# Designing a nanobody against a Por secretion system C-terminal sorting domain-containing protein

The target is a Por secretion system C-terminal sorting domain-containing protein from the Chryseobacterium group, possibly one domain of it.

Target sequence: MKNIMKLSLLIGAFLISTSFSAKDGVFSISLGEVTAKTLHFEVSNAQNVSLYLYDDKKGEIYSENTGNREVVEKSYDLSNLTEGNYYLVAESAIKIEKYKVTIGKDGKVVADKTPVSAINKPEYTINKNVVKLKMSNVAGDVKVSIYDTANNTYYSKDNVAKDGLIDLTFDLNPENPETYIINVEKDGDNFSRMISLK

Starting nanobody, numbered sequentially along the chain: QVQLQESGGGLVQPGGSLRLSCAASGSISSFRDAGWYRQAPGKQREPVAISYLFDSSDYAEPVKGRFTISRDNAQNKVYLQMNSLKPEDTAVYYCWLKLSVRRSSSWGQGTQVTVSS

The structures are computer models and the binding effects are predictions scored from those modelled interfaces; nothing here was measured.

## CDR3 and the start of CDR1

Problem: V101 sits in the binder's CDR3. It packs against the target's D189 and F191 and shares a backbone-to-backbone hydrogen bond with N190. Briefly: V101P and predicted binding?

Solution: Improves it. P101 keeps all of those contacts and also reaches the target's Y52 and I96. The gain probably reflects this wider nonpolar contact. V101P joins the parent sequence.

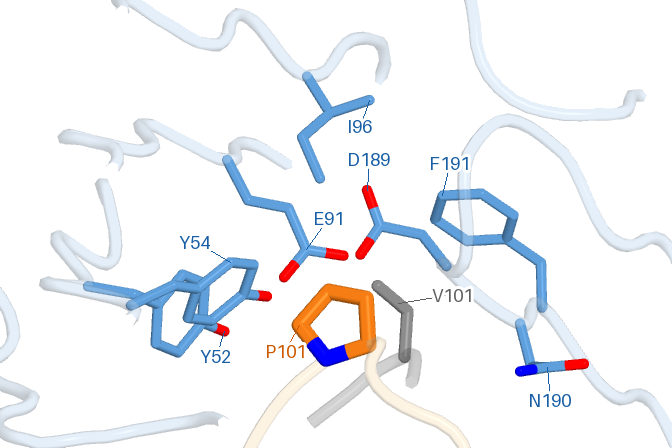
The V101P replacement, with the old side chain gray, the new one orange and the target's residues, including Y52, I96, D189 and F191, blue. Each close-up shows one of several predicted models, with close polar atoms joined by dashes; the description keeps to bonds found in a majority of the models.

Problem: G26, in CDR1, has no steady contact with the target. Is G26Q predicted to be harmful or helpful?

Solution: Harmful, apparently, and by a large margin. Q26 finds no steady contact either, but its neighbors suffer: S29 and S30 lose hydrogen bonds to the target's S63, and R32 loses its packing on E91. The effect looks indirect, perhaps because a bulky side chain replaces none at all. The parent sequence stays as it was.

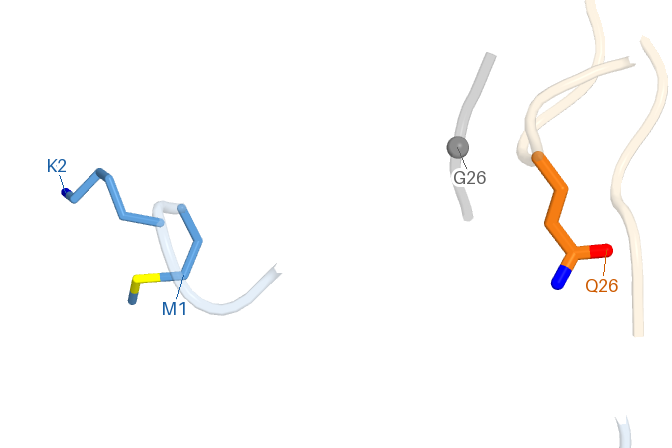
The G26Q replacement in CDR1, drawn with the target's M1 and K2.

## Along CDR2

Problem: L53, in CDR2, only grazes the target's N48, S50 and N65. With L53M, is the binder predicted to become less sticky toward the target?

Solution: Yes, less sticky. M53 packs against the target's E91, but the whole pose shifts, and S29 and S30 lose their hydrogen bonds to S63 and E64. Those losses may outweigh the new contact, though other contacts appear too, so the cause is uncertain. L53 stays.

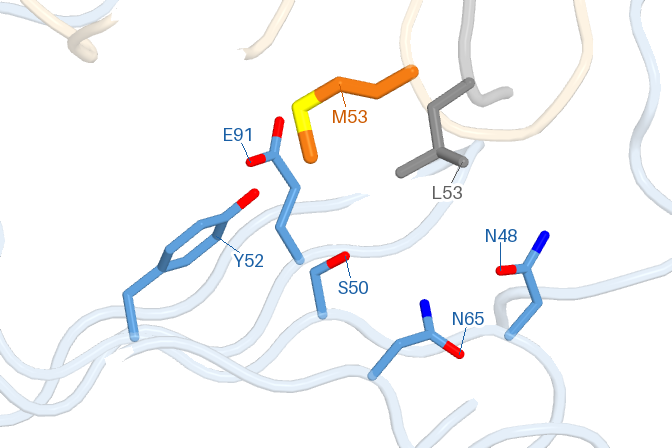
The L53M replacement in CDR2, near the target's N48, S50, N65 and E91.

Problem: D55, also in CDR2, forms a salt bridge with the target's R193. Is the D55R variant predicted to bind the target more strongly?

Solution: No, it appears to bind much more weakly, and the modelling finds no placement it can trust. The likely reason is charge: arginine puts a positive group where a negative one had faced R193. D55 is retained.

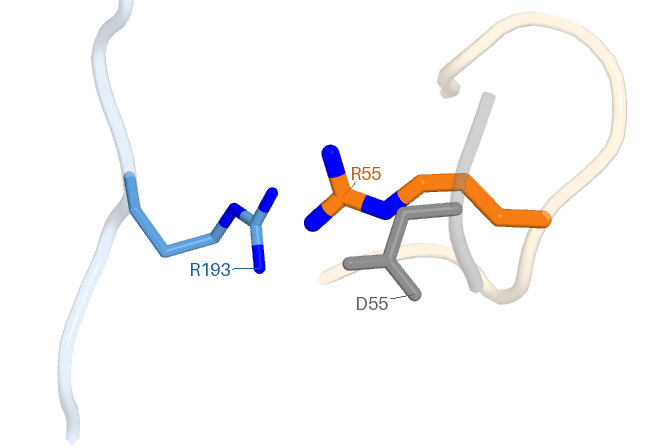
The D55R replacement laid onto the parent's pose, beside the target's R193.

Problem: D58 lies near the end of CDR2 and packs against the target's M194. Briefly: D58P and predicted binding?

Solution: No real effect. P58 still packs against M194. Around it, the binder's Y52 gains contact with the target's S192, while Y59 loses a backbone hydrogen bond to S196 and R103 loses its packing on N190. Contact with M194 seems not to need aspartate's charge. The parent sequence is unchanged.

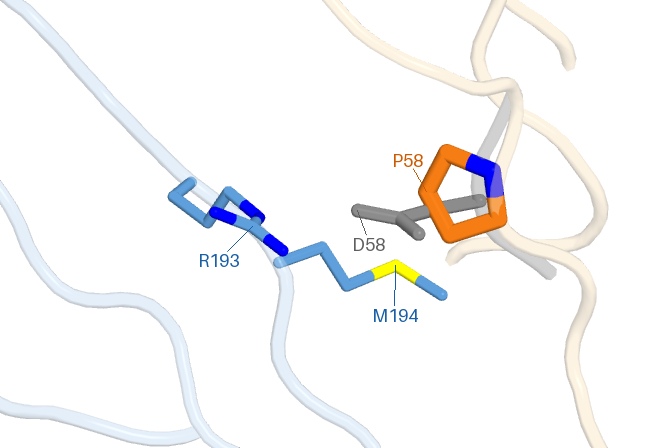
The D58P replacement, with the target's R193 and M194.

Problem: F54, in CDR2, packs against the target's N48, E91, S92 and A93. Is F54Q predicted to be harmful or helpful?

Solution: Harmful, apparently, and strongly so. Q54 gains hydrogen bonds to N48 and still touches S92 and A93, but leaves E91. Elsewhere, D55 loses its salt bridge with R193, and P101 loses its packing on F191. The contacts do not fully explain so large a drop. F54 remains.

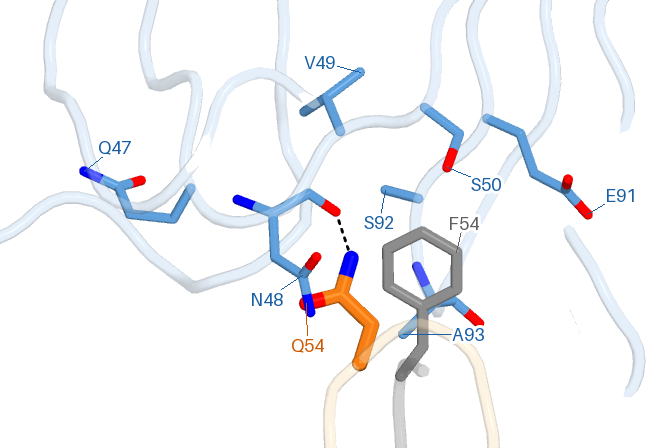
The F54Q replacement, surrounded by the target's N48, E91, S92 and A93.

## CDR1 against S63 and E91

Problem: S30, in CDR1, hydrogen-bonds to the target's S63 and E64 and packs against E64. With S30M, is the binder predicted to become less sticky?

Solution: No, it becomes stickier. M30 gives up those hydrogen bonds and packs against S63, E64 and N65 instead. A larger, nonpolar side chain probably covers more of this surface. R102 also gains hydrogen bonds to the backbone of the target's D187 and G188, so the benefit may not be purely local. S30M is carried forward alongside V101P.

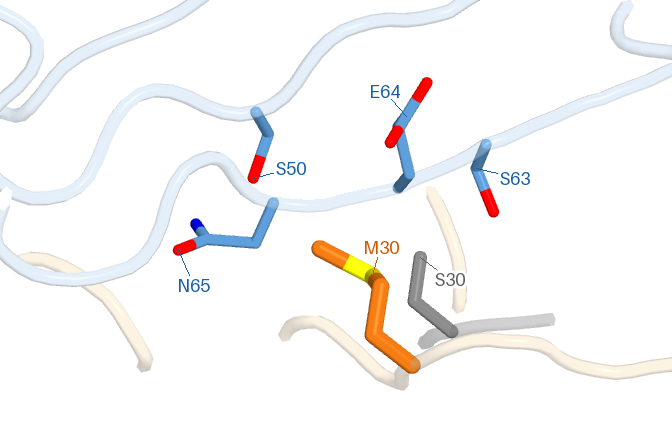
The S30M replacement in CDR1, near the target's S63, E64 and N65.

Problem: R32, in CDR1, packs against the target's E91 and forms a salt bridge with it, despite having the positive K121 nearby. Is the R32K variant predicted to bind more strongly?

Solution: No, it appears to bind far more weakly, with no reliable pose. Lysine is positive too, so charge alone is apparently not enough; arginine's larger head group may matter. R32 stays.

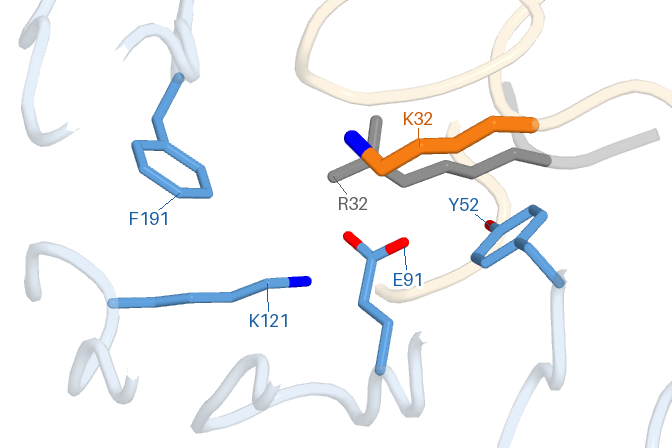
The R32K replacement, with the target's E91 and K121.

## CDR2 and CDR3 around R193 and D189

Problem: D55 still holds its salt bridge with the target's R193 in the current parent sequence. Briefly: D55F and predicted binding?

Solution: Impairs it badly. Again no dependable pose emerges. Phenylalanine is uncharged and cannot replace the salt bridge, which is the likeliest reason. D55 is kept.

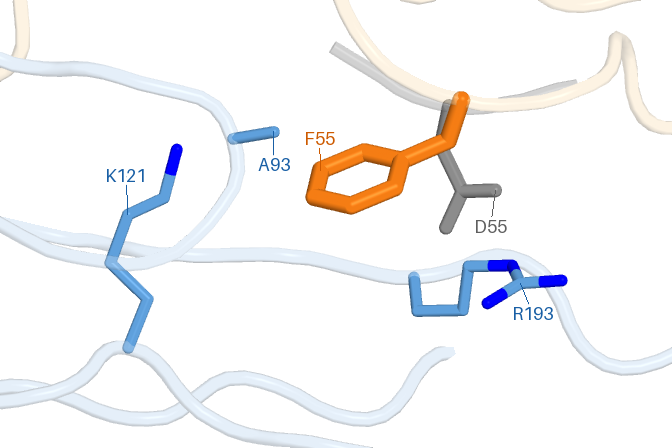
The D55F replacement laid onto the parent's pose, near the target's A93, K121 and R193.

Problem: R102, in CDR3, forms a salt bridge with the target's D189, hydrogen-bonds to the backbone of D187 and G188, and packs against Y54, G59 and G188. Is R102S predicted to be harmful or helpful?

Solution: Harmful, apparently, and severely. S102 scarcely reaches Y54, G188 and D189, and P101 loses its packing on F191. Serine is probably too short, and it has no charge to pair with D189. R102 remains.

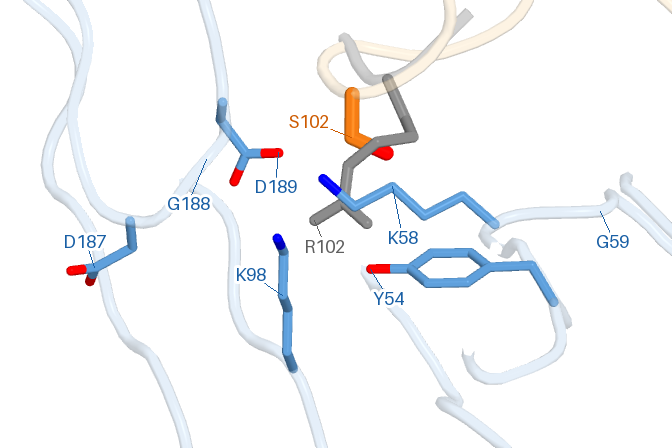
The R102S replacement, among the target's Y54, D187, G188 and D189.

Problem: F54 returns, packing as before against the target's N48, E91, S92 and A93. With F54N, is the binder predicted to become less sticky?

Solution: No, about equally sticky. N54 packs only against A93, and the D55 salt bridge with R193 is missing from this model. R32 gains a hydrogen bond to the backbone of N190, and L53 packs against S92, which may compensate. The contacts do not settle why asparagine is tolerated when glutamine was not. The parent sequence does not change.

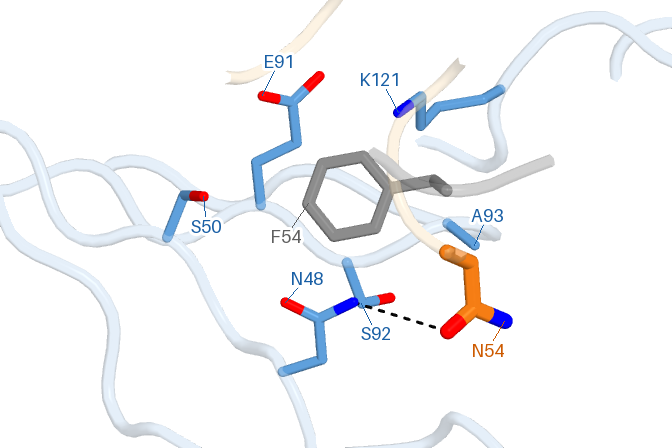
The F54N replacement, with the target's N48, E91, S92 and A93.

Problem: D58 now packs against the target's R193 and M194 and forms a salt bridge with R193. Is the D58A variant predicted to bind more strongly?

Solution: Yes, it appears to bind more strongly. A58 keeps only the packing on M194, and E61 loses its contact with K198. The aspartate's charge seems dispensable here, but the contacts do not show why alanine gains when proline only held level. D58A joins V101P and S30M in the parent sequence.

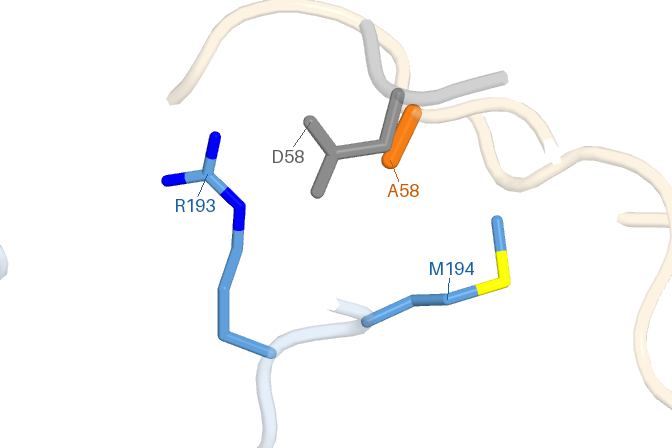
The D58A replacement, beside the target's R193 and M194.

## Across the three loops

Problem: R32 keeps its salt bridge with the target's E91. Briefly: R32Y and predicted binding?

Solution: Impairs it, by a wide margin. Y32 still packs against E91 and hydrogen-bonds to it, but P101 loses its own contact with E91. Tyrosine is neutral, so the lost charge pairing is a plausible cause. R32 stays in place.

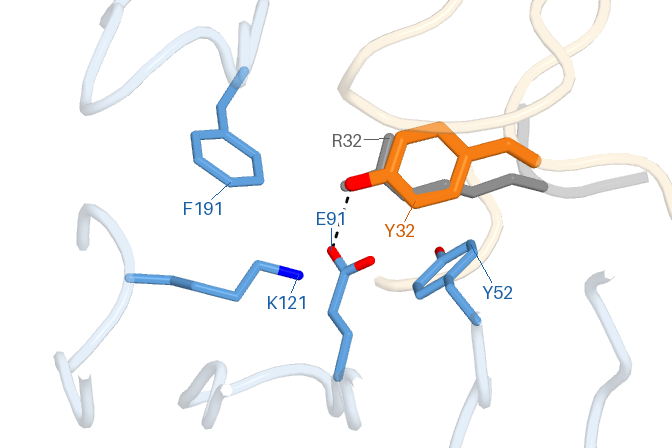
The R32Y replacement in CDR1, near the target's E91 and K121.

Problem: F54 touches the target's N48, S50, E91, S92 and A93. Is F54H predicted to be harmful or helpful?

Solution: Neither, apparently. H54 keeps the packing on N48, E91, S92 and A93 and hydrogen-bonds to S50. Histidine is also aromatic, which may be why it fits the same place. With no clear gain, F54 is retained.

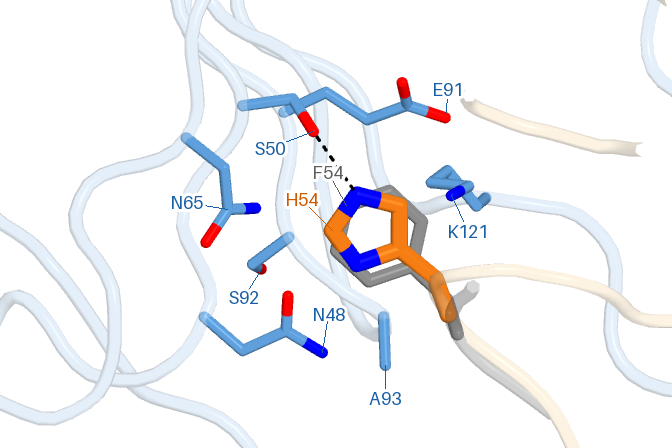
The F54H replacement, with the target's N48, S50, E91 and A93.

Problem: P101 packs against the target's Y52, E91, D189 and F191 and shares a backbone-to-backbone hydrogen bond with N190. With P101D, is the binder predicted to become less sticky?

Solution: Yes, far less sticky. D101 just grazes D189, and its other contacts vanish. A negative side chain is probably a poor match for a spot beside D189 and E91. P101 stays.

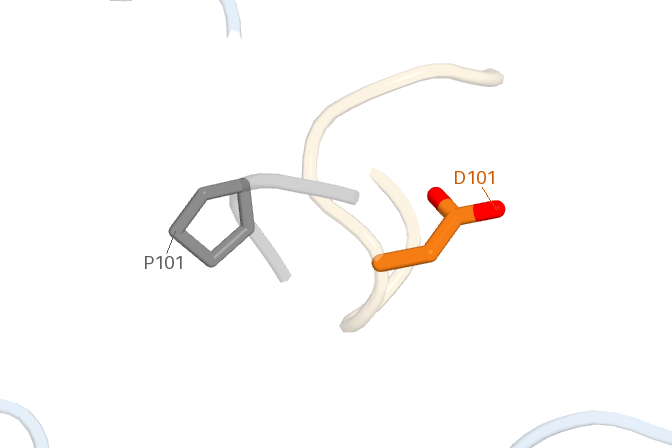
The P101D replacement, with the old binder laid onto the new pose and no target residue close enough to draw.

Problem: S29, in CDR1, hydrogen-bonds to the backbone of the target's S63. Is the S29T variant predicted to bind more strongly?

Solution: No, it appears comparable. T29 keeps that bond and adds one to S63's side chain. Threonine is similarly small and polar, which fits the even result. S29 is kept.

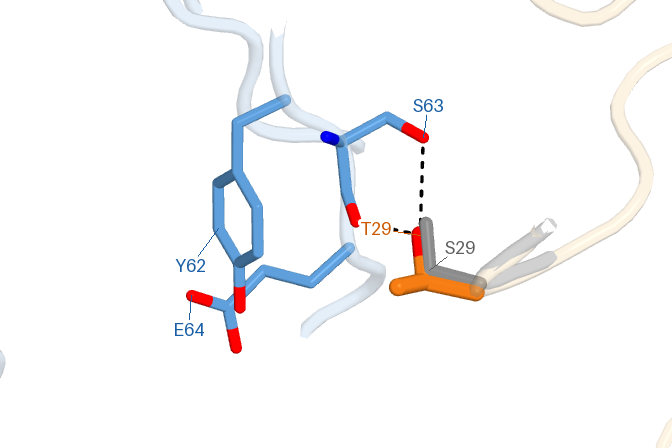
The S29T replacement, near the target's Y62, S63 and E64.

Problem: S100, in CDR3, packs against the target's Y52 and E60 and hydrogen-bonds to E60. Briefly: S100F and predicted binding?

Solution: Impairs it heavily. F100 hardly meets Y54 and E60, and P101 loses its packing on the target's Y52. Phenylalanine is probably too bulky here, and its side chain cannot replace the hydrogen bond. The parent sequence keeps S100.

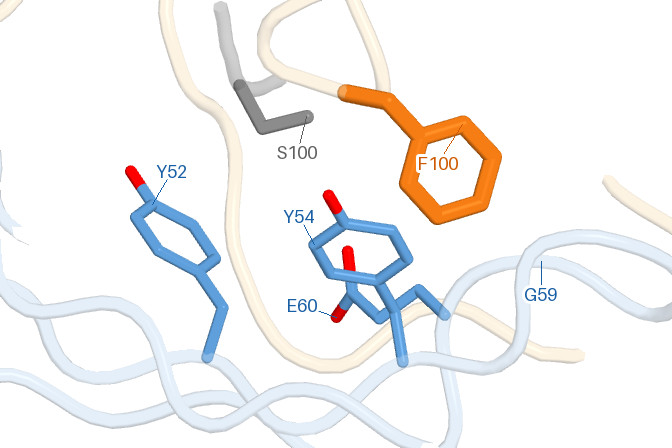
The S100F replacement in CDR3, near the target's Y52, Y54 and E60.

Problem: Y59, at the end of CDR2, barely meets the target's M194 and S196. Is Y59F predicted to be harmful or helpful?

Solution: Neither, apparently. F59 makes a backbone hydrogen bond to S196, while E61 comes near the like-charged E178. Tyrosine's hydroxyl seems dispensable. Y59 stays.

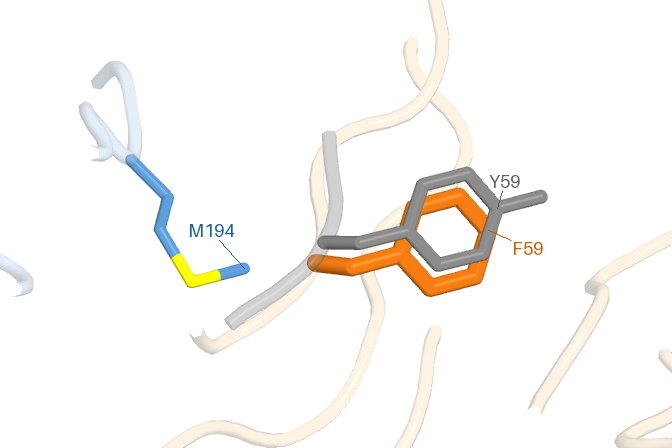
The Y59F replacement, beside the target's M194.

The best design overall is therefore the starting nanobody with V101P + S30M + D58A, predicted to bind far better than the start.

Final sequence: QVQLQESGGGLVQPGGSLRLSCAASGSISMFRDAGWYRQAPGKQREPVAISYLFDSSAYAEPVKGRFTISRDNAQNKVYLQMNSLKPEDTAVYYCWLKLSPRRSSSWGQGTQVTVSS

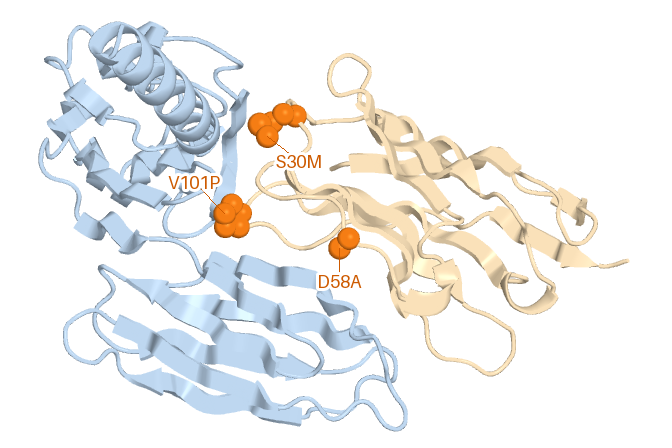
The whole final complex, with the target pale blue, the binder pale orange and the side chains that differ from the start shown as orange spheres.

## What this target wants from a binder

The predictions favor keeping charged side chains opposite their partners. R32 faces E91, and neither lysine nor tyrosine replaces it. D55 faces R193, and both arginine and phenylalanine fail there, although the F54N model loses that salt bridge without a predicted penalty. R102 serves D189 and the backbone of D187 and G188; only serine was tried in its place, and it fares far worse.

Between these charges, the predictions favor compact or nonpolar contacts. At 101, proline beats valine and aspartate is strongly disfavored. At 30, methionine beats serine over S63, E64 and N65. At 58, alanine beats aspartate beside M194, while proline merely matches it. At 100, a small polar serine suits E60, and bulky phenylalanine is best avoided.

Other positions offer some freedom. Position 54 accepts phenylalanine, histidine or asparagine but not glutamine, so aromaticity is not a strict rule. Threonine at 29 and phenylalanine at 59 look neutral. L53 is better left alone than changed to methionine, and G26 shows that a residue without target contacts can still matter: a large side chain there is predicted to be costly.